# A minibinder on an iron transporter's substrate-binding protein

The covered surface is mostly loops, rich in glycine, serine and tyrosine, with short stretches of strand and helix and several lysines. It belongs to the substrate-binding protein of an iron ABC transporter from Eubacteriales, and the binder is a helical protein of 70 residues. Every structure here is predicted, and every verdict on binding is computed from those structures rather than measured.

Target sequence: MKLKKVLLPFLLTFTMVLTGCSTQGSNEAKNNESKKTRVVKDVLGRDVEIPNKVDSIIATGAGALRMVCYMQGQDKVVGVEDIEKKVDISKPYGYVNSELSKLPVIGKGGANGNVAFEEEILKVEPDVIIGAYDEKMAQDVSQKTGIPVVAVSYKGIFDPNMDKSLEIIGDIIDKGDRAKELITYMDKLEKDLKDRTKDIKDEDKQSVYTGAVSFSGKHGFDGTYGKYPPFDAINAKNVVDETGKKGATLIDLEKVMQWNPDIIFLNPEKSSMELVNKQFKENTKLFESLDAIKKGEVYSQISYNYYTTNVELAIADAYYAGSIIYPDKFKDINIKEKADEIFNTMLGKKIYNELENKGLGFGKVKVGE

Starting binder: DRYEELKKLLDEGEIDEFIEKIKKLPVSEGIEILEATMEDFFEYGDPEPQDKLFKLLRELRELEEEEEEE

Computed backbone of the complex, before any changes:
């Protein structure tokens, strides 16, 4: 009884001090605060306190608004970066949701980095800022505005950070089922591309090259990509991988002649093809020595990086490249229907015909015209 | 010229070397060159270099603010 009474008063005093402070003063404050706030963990591992009910957001930095649009959260967006004022099919998320371009401007975005307009952010009064930020930027914006900043990020296609970021966004905007749908869908597409191509021996693979890749500006035939994500997704034999370079780079035209790839892919965009055709005119004998040029084995790859990766475009590029490189393995694929399935799932709209009408469809590309 | 030499590093995919050379410049000059080379990145940028260059630009802008306050 004495030990039990001493432990009971100590346990009750400790429990009542915590419960008493939590029940009397802090139960009212904690109950009011827990009805008003909750904690989410962002992509950086930060614990961020946000309102329990989130009615309004802004999404800032490369890829943040795109992910919100994939999540079908655009109706909660109350401001956009200046880069979002231009409606362009090269940013399909903004093209499909063109009303976003009419919202107040709350930052720059684009080449000037993550420039937040704190006074404009305060005018639109978002409940949460979803930011493609590093820790320092997330802290600075939160301190200057007094608004919670939740960090998100992804790089390229089939990135685990996209899955994590979609789950975080789904928690914030109460669309957890949509996050699961997107993650499951992208995992299925990745597995499908790999399963179609995993058993093909290297000696049986045609060699491939992608040119007119845009990076730090527009480039002609010599603009290329090492470890090109659409090619990696289908286990393609990318000749540029011989160099050991990862990412976008320039390559000597004479090196492409030495490789003599079996199939060439080019960005079909008019301005990129103008550069390619100029190079053709200046180097006609070199281009005419390429077997792929002589045989007309030149096909499109749609540019998919605009304010980071448009995932739906990059995956559609992988399916098209697969259908060209491995026709027997992809013979069940109608590329227009497959692309529109991906676009409709990710964006909520079929846009393949609109891309094709702008000269950005899948098909043969003519060099030298 | 210094701008064209530095731009060539980006075109060759030598991002870490570009960053190192920018950091050795006077802060205001580094910002000016970095801003000029990044203007096309938001339209057609490779995602990996973009993040590194945004981080560098922010760091240089903070250094410039500190130098102006002194």
């Amino acid at each position: 009884m004495k030990l039990k009474k001493v432990l009971l008063p100590f346990l009750l005093t400790f429990t009542m001090v915590l419960t008493g402070c939590s029940t009397q003063g802090s139960n009212e404050a904690k109950n009011n605060e827990s009805k008003k706030t909750r904690v989410v963990k962002d992509v950086l591992g930060r614990d961020v306190e946000i309102p329990n009910k989130v009615d309004s957001i802004i999404a800032t930095g490369a890829g943040a608004l795109r992910m919100v649009c994939y999540m079908q959260g655009q109706d909660k967006v109350v401001g956009v970066e200046d880069i979002e004022k231009k409606v362009d099919i090269s940013k399909p998320y903004g093209y499909v949701n063109s009303e976003l371009s009419k919202l107040p401007v709350i930052g720059k975005g684009g080449a000037n980095g993550n420039v937040a307009f704190e006074e404009e952010i305060l005018k639109v009064e978002p409940d949460v800022i979803i930011g493609a930020y590093d820790e320092k930027m997330a802290q600075d914006v939160s301190q200057k505005t007094g608004i919670p900043v939740v960090a998100v990020s992804y790089k390229g296609i089939f990135d685990p950070n996209m899955d994590k970021s979609l789950e975080i966004i789904g928690d914030i905007i109460d669309k957890g089922d949509r996050a699961k749908e997107l993650i499951t869908y992208m995992d299925k597409l990745e597995k499908d591309l790999k399963d179609r191509t995993k058993d093909i021996k290297d000696e049986d693979k045609q060699s491939v090259y992608t040119g007119a890749v845009s990076f730090s500006g527009k480039h002609g035939f010599d603009g290329t990509y090492g470890k090109y994500p659409p090619f990696d997704a289908i286990n393609a034999k990318n000749v540029v991988d011989e160099t050991g370079k990862k990412g976008a780079t320039l390559i000597d035209l004479e090196k492409v002649m030495q490789w003599n790839p079996d199939i060439i892919f080019l960005n079909p965009e008019k301005s990129s093809m103008e550069l390619v055709n100029k190079q053709f005119k200046e180097n006609t004998k070199l281009f005419e020595s390429l077997d792929a040029i002589k045989k007309g084995e030149v096909y499109s790859q749609i540019s998919y990086n605009y304010y980071t990766t448009n995932v739906e475009l990059a995956i559609a590029d992988a399916y098209y490249a697969g259908s060209i490189i491995y026709p027997d393995k992809f013979k069940d694929i109608n590329i227009k229907e497959k692309a529109d399935e991906i676009f409709n799932t990710m964006l909520g709209k079929k846009i393949y015909n609109e891309l094709e009408n702008k000269g950005l469809g899948f098909g043969k590309v003519k060099v030298g015209e | 010229d210094r701008y064209e030499e530095l731009k060539k590093l980006l075109d060759e995919g030598e991002i870490d070397e570009f960053i190192e050379k920018i950091k050795k410049l006077p802060v205001s000059e580094g910002i000016e060159i970095l801003e000029a080379t990044m203007e096309d990145f938001f339209e057609y940028g490779d995602p990996e270099p973009q993040d590194k260059l945004f981080k560098l630009l922010r760091e240089l802008r903070e250094l410039e603010e500190e130098e102006e306050e002194e």

Each design is made from the running best and compared with it. Edited residues belong to the binder, and the partners they touch belong to the target.

## Helix 1 and the central contacts

The first design is Glu12→Tyr/Phe42→Val. Glu12, in helix 1, makes backbone hydrogen bonds with Lys245 and Thr249. Phe42, in helix 3, rests against Ile83, Gly110 and Ala111 and bonds backbone to backbone with Tyr307. With these edits, the starting binder is predicted to be outperformed, and both are carried forward. Tyr12 keeps the bonds and adds contact with Leu250, while Val42 trades Ile83 for packing against Tyr307. Either nonpolar fit could explain the gain.

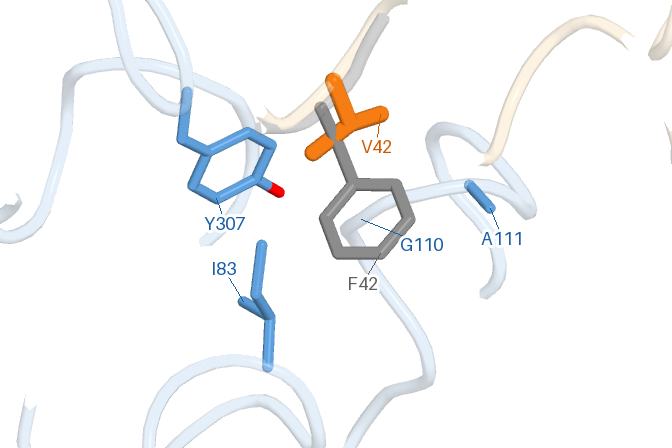
Phe42→Val beside target Ile83, Gly110, Ala111 and Tyr307, with the old side chain gray, the new one orange and target residues blue. Here and below, any dashes link polar atoms that lie close in one sampled model; the text goes by what most predictions agree on, which may be fewer bonds.

Tyr12→Lys/Tyr44→Phe changes the new tyrosine and one in the loop between helices 3 and 4. Tyr44 lies against Ser214 and Lys218, hydrogen-bonds to Lys218 and pairs with the Phe215 backbone. In this variant, the modelled interaction is weakened. Lys12 retains only the Lys245 bond, and Phe44 lacks the hydroxyl to bond with Lys218. Losing Thr249 and Leu250 is a plausible cause, though the edits are not separated.

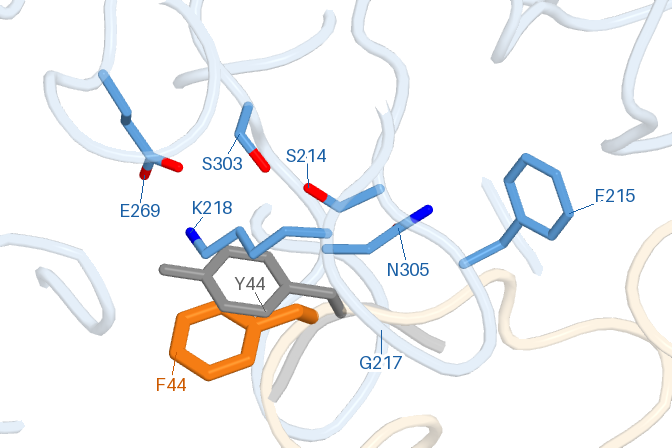
Tyr44→Phe near target Ser214, Phe215 and Lys218.

In Asp46→His/Glu66→Asp, the loop residue Asp46 starts out hydrogen-bonded to Tyr225 and the Ala248 backbone, while Glu66 in helix 4 has no steady partner. Predicted affinity goes down. His46 touches both former partners but bonds to Asn305 instead, and the binder's Tyr44 loses its Phe215 backbone bond. Asp66 remains unengaged, so the likelier cause is that a ring suits this polar site less well than a compact carboxylate.

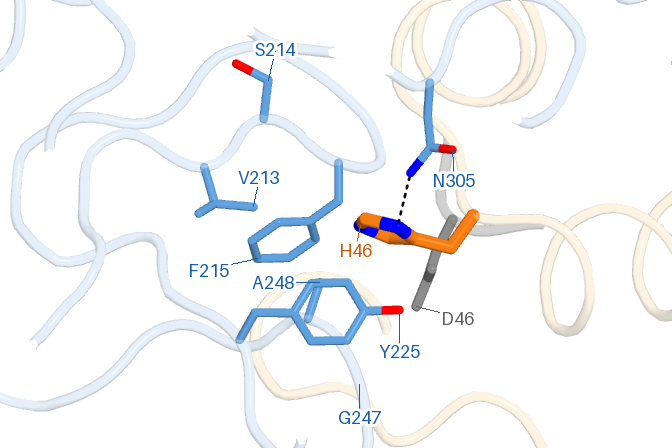
Asp46→His among target Tyr225, Ala248 and Asn305.

Tyr12→Met/Pro47→Leu replaces the tyrosine beside Leu250 and the proline that opens helix 4 against Asn305. As long as these edits are included, the binder is expected to underperform the running best. Met12 keeps Leu250 but loses the backbone bonds, Leu47 touches Lys155, and the binder's Tyr44 loses contact with Ser214, Phe215 and Lys218. Removing the rigid proline may unsettle the adjoining loop.

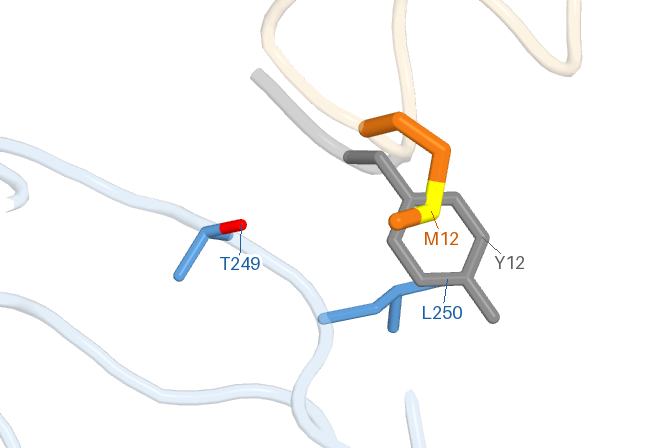
Tyr12→Met beside target Thr249 and Leu250.

## The loop between helices 3 and 4

Glu35→Ile/Tyr44→His alters a helix 3 residue with no steady partner and the tyrosine against Ser214, Phe215 and Lys218. The change seems to do nothing to predicted binding, and the running best stays. Ile35 only grazes Ala111 and Asn112, and His44 keeps just Ser214. The tyrosine's other contacts therefore appear dispensable.

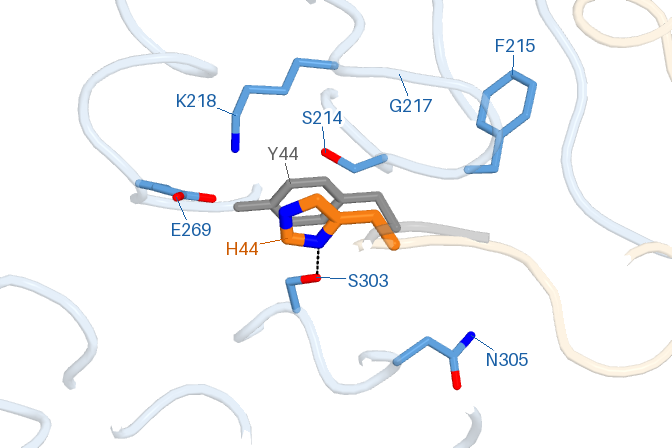
Tyr44→His near target Ser214, Phe215 and Lys218.

Tyr44→Asp/Glu62→His pairs that same loop site with Glu62 in helix 4, which forms a salt bridge with Lys136 but lies near the like-charged Asp140. If these edits go ahead, the running best is predicted to be matched, so it remains in place. Asp44 keeps the Phe215 bond and forms a salt bridge with Lys218, though close to Glu269, while His62 has no steady contact. At each site, attraction and repulsion may roughly cancel.

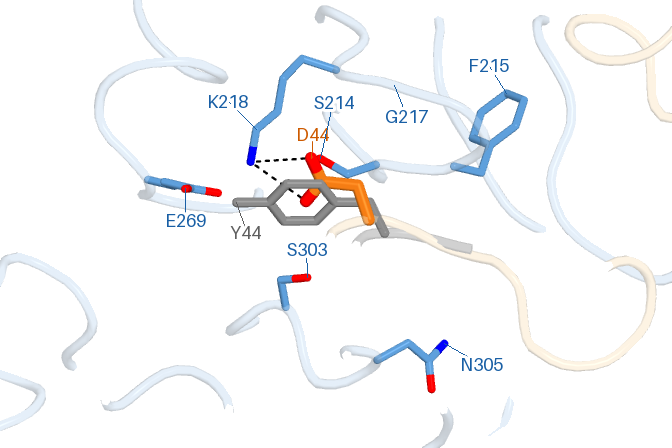
Tyr44→Asp with target Ser214, Phe215, Lys218 and Glu269.

In Gly45→Asn/Glu69→Ser, the loop glycine initially brushes Ser216 and Asn305, and Glu69, at the end of helix 4, scarcely reaches Lys2. The computed interaction is weakened. Asn45 gains a backbone hydrogen bond with Asn305, and Ser69 has no steady partner. The contacts do not explain the decline, although the turn may need glycine's backbone freedom.

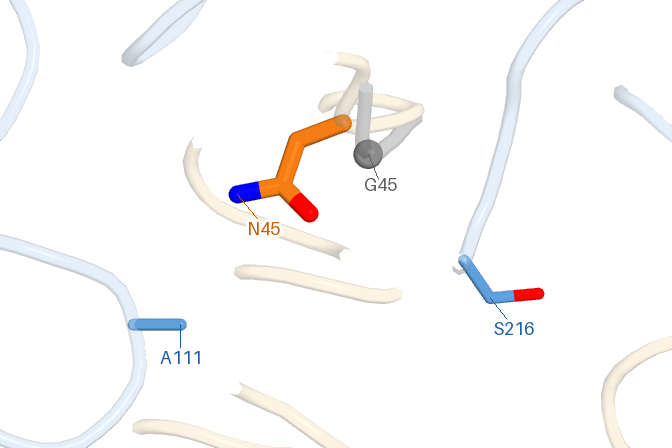
Gly45→Asn near target Ala111 and Ser216.

Glu43→Lys/Tyr44→Ser changes neighbours: Glu43 ends helix 3 against Tyr306, and Tyr44 spans Ser214, Phe215 and Lys218. Predicted affinity rises sharply, and this becomes the running best. Lys43 still lies against Tyr306, while Ser44 nestles against Ser214 and Phe215 and hydrogen-bonds to the latter's backbone. Elsewhere in the binder, Val42 gains Tyr306, Pro47 gains Lys155, and Asp46 exchanges its Ala248 bond for one with Asn305. A small hydroxyl side chain may let the loop seat more closely, but the charge reversal could matter too.

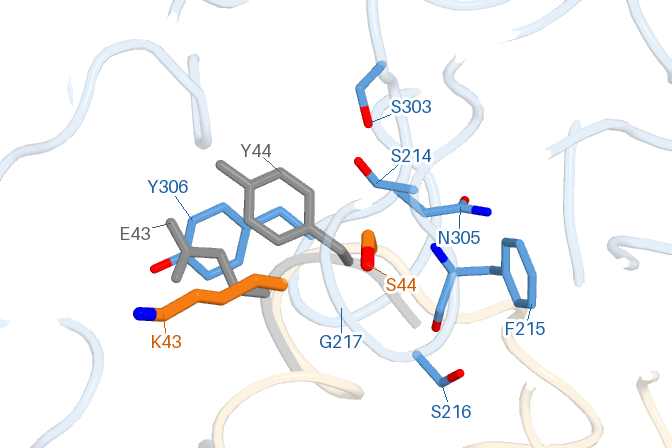
Tyr44→Ser and Glu43→Lys with target Ser214, Phe215 and Tyr306.

## Helix 4 and the flanking contacts

Glu39→Arg/Gln50→Lys puts positive charge in helices 3 and 4, where Glu39 touches Ala111 and Gln50 hydrogen-bonds to Thr308. With these edits included, the binder is expected to fall far below the running best. No reliable bound arrangement emerges, so new contacts cannot be read. Long cationic side chains may fit poorly at either site.

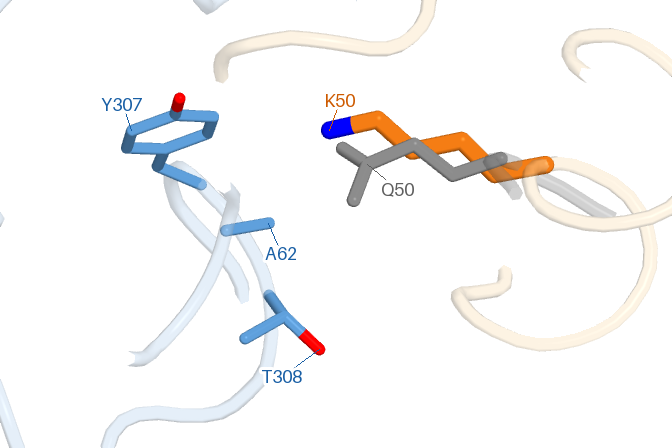
Gln50→Lys near target Ala62, Tyr307 and Thr308.

Arg58→Trp/Glu62→Leu removes the helix 4 salt bridges with Asp134 and Lys136, respectively. The change seems to leave predicted binding as it is, and is not kept. Trp58 lies across Lys136, Met137 and Asp140, while Leu62 has no steady partner. The binder's Lys55 now pairs with Asp134, and its Leu57 and Arg61 lose contacts with Asn112. This edge appears able to exchange one set of interactions for another.

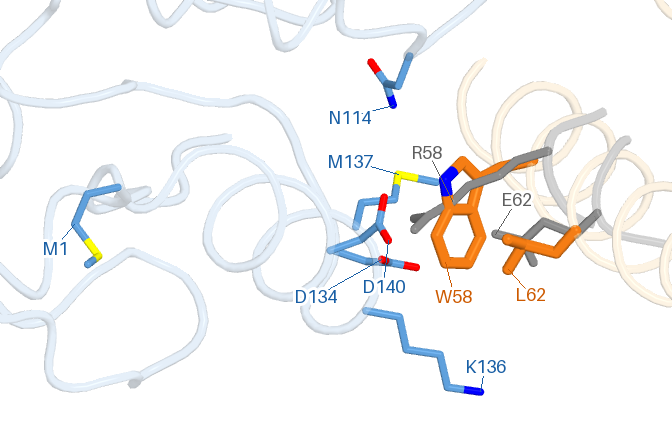
Arg58→Trp and Glu62→Leu near target Asp134, Lys136, Met137 and Asp140.

Asp11→Gly/Glu39→Ala trims two side chains. Asp11, in helix 1, touches His219 and Leu250 and bonds with the Leu250 backbone, and Glu39 touches Ala111. If these edits go ahead, the running best is predicted to remain by far the better binder. The variant has no dependable placement on the target. Glycine may loosen helix 1 as well as remove packing, but Glu39's loss could also be responsible.

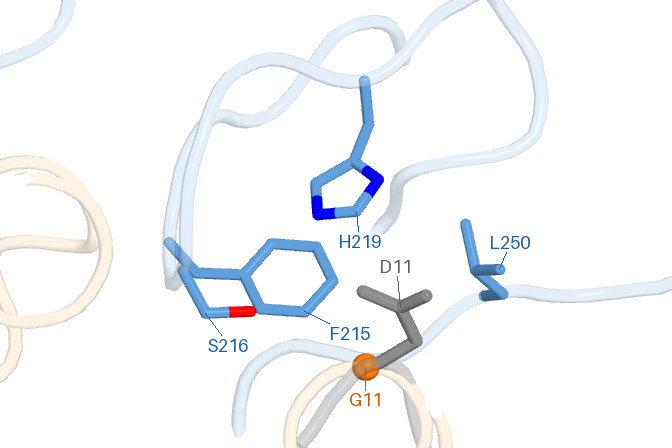
Asp11→Gly, laid onto the earlier design's pose, with target His219 and Leu250.

Ser44→Asn/Arg61→Asn replaces the serine bonded to the Phe215 backbone and the helix 4 arginine bonded to Asn112. In this variant, the modelled interaction is greatly weakened. Asn44 leaves Phe215 for bonds with Ser303 and Asn305, and Asn61 has no steady contact. The binder's Val42 loses its Tyr307 packing and Asp46 its Asn305 bond. The larger amide may displace the loop, though the arginine's share is unresolved.

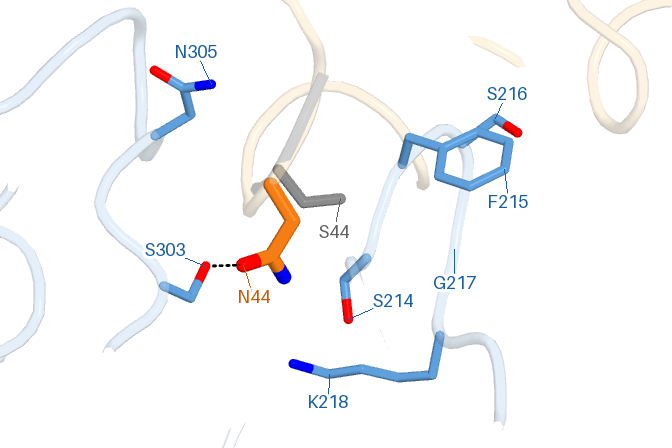
Ser44→Asn among target Ser214, Phe215, Ser303 and Asn305.

Glu39→Gln/Gln50→Arg returns to the residues facing Ala111 and Thr308. Predicted affinity drops steeply. Gln39 hardly reaches Ala111, and Arg50 touches Thr308 without a hydrogen bond. The binder also loses its Val42 packing with Tyr307, its Ser44 bond with Phe215 and its Asp46 bond with Asn305. The centre of the interface seems to shift, and either edit could cause that.

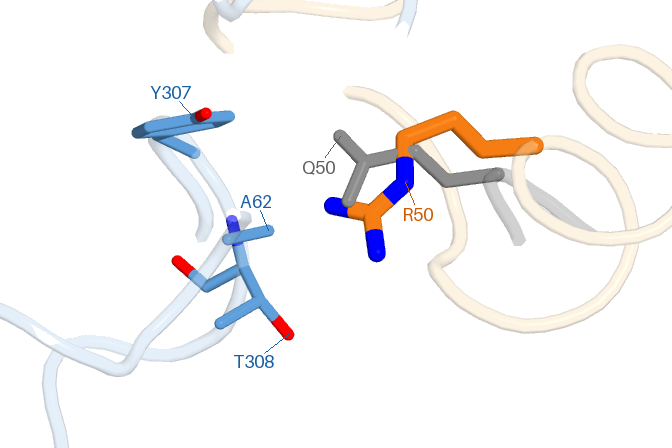
Gln50→Arg near target Ala62, Tyr307 and Thr308.

## Around target Tyr225, Lys155 and Ser216

Asp46→Ser/Asp51→Lys removes two acids. Asp46 bonds to Tyr225 and Asn305, and Asp51 in helix 4 forms a salt bridge with Lys155. As long as these edits are present, the binder is expected to trail the running best by a wide margin. Ser46 keeps only the Tyr225 bond, and Lys51 has no steady partner. The binder's Glu14, Pro47 and Gln50 also lose contacts with Lys245, Lys155 and Thr308, respectively. Serine may be too short to reach both partners, and Lys155 probably repels the new lysine.

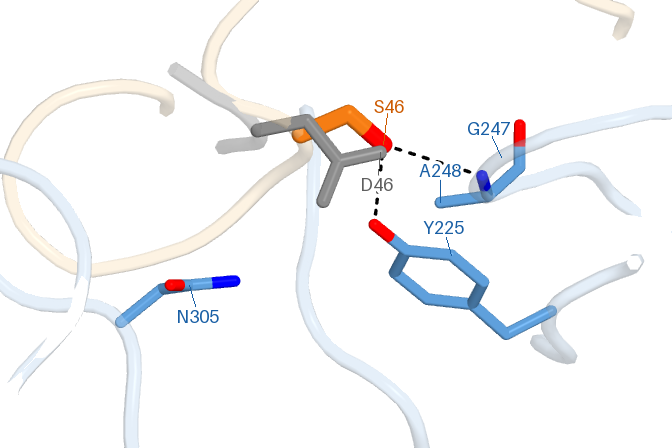
Asp46→Ser near target Tyr225, Ala248 and Asn305.

Phe41→Ile/Lys55→His changes a helix 3 residue resting on Ser216 and a helix 4 residue that just reaches Asp134. The change seems neutral for predicted binding and is not kept. Ile41 preserves the Ser216 contact and His55 hydrogen-bonds to Asp134, while the binder's Glu39 loses Ala111 and its Arg61 loses a bond to Asn112. An aromatic ring appears unnecessary at position 41.

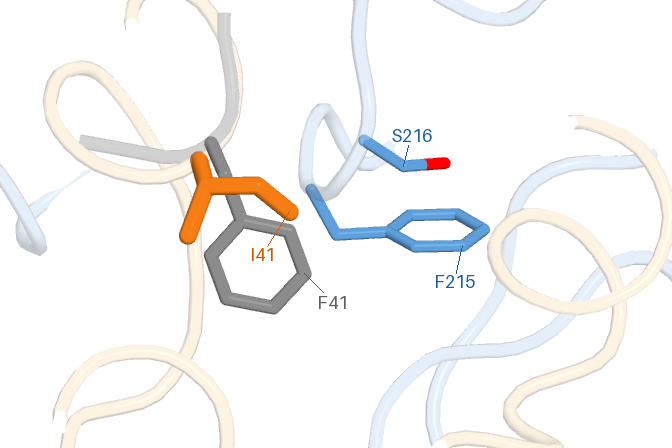
Phe41→Ile beside target Phe215 and Ser216.

## The whole interface

The best design overall carries Glu12→Tyr/Phe42→Val/Glu43→Lys/Tyr44→Ser. It is predicted to bind far better than the start, with a confidently modelled interface.

Final binder: DRYEELKKLLDYGEIDEFIEKIKKLPVSEGIEILEATMEDFVKSGDPEPQDKLFKLLRELRELEEEEEEE

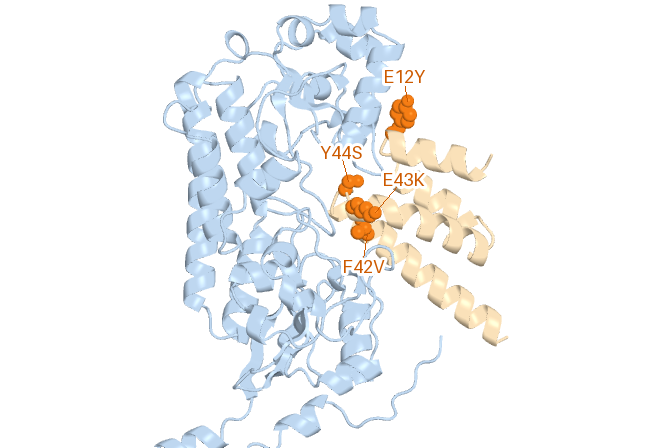
The final complex, with the target pale blue, the binder pale orange and side chains that differ from the start as orange spheres.

Because edits came in pairs, preferences at single positions remain inferences. The predictions favor a compact binder centre fitted to the target's loops: a small nonpolar Val42 against Gly110, Tyr306 and Tyr307, Lys43 along Tyr306, Ser44 and Gly45 at the Phe215 backbone, and Asp46 bridging Tyr225 and Asn305. On the flanks, they favor keeping the binder's Asp11 and aromatic Tyr12 against Leu250, Glu39 by Ala111, Pro47 at the start of helix 4, neutral Gln50 at Thr308 and acidic Asp51 opposite Lys155.

Binder positions 41, 55, 58 and 62 appear tolerant. The predictions argue against glycine at 11, lysine or methionine at 12, asparagine at 44, 45 or 61, replacing Glu39 or Asp46, and positive charge at 50 or 51.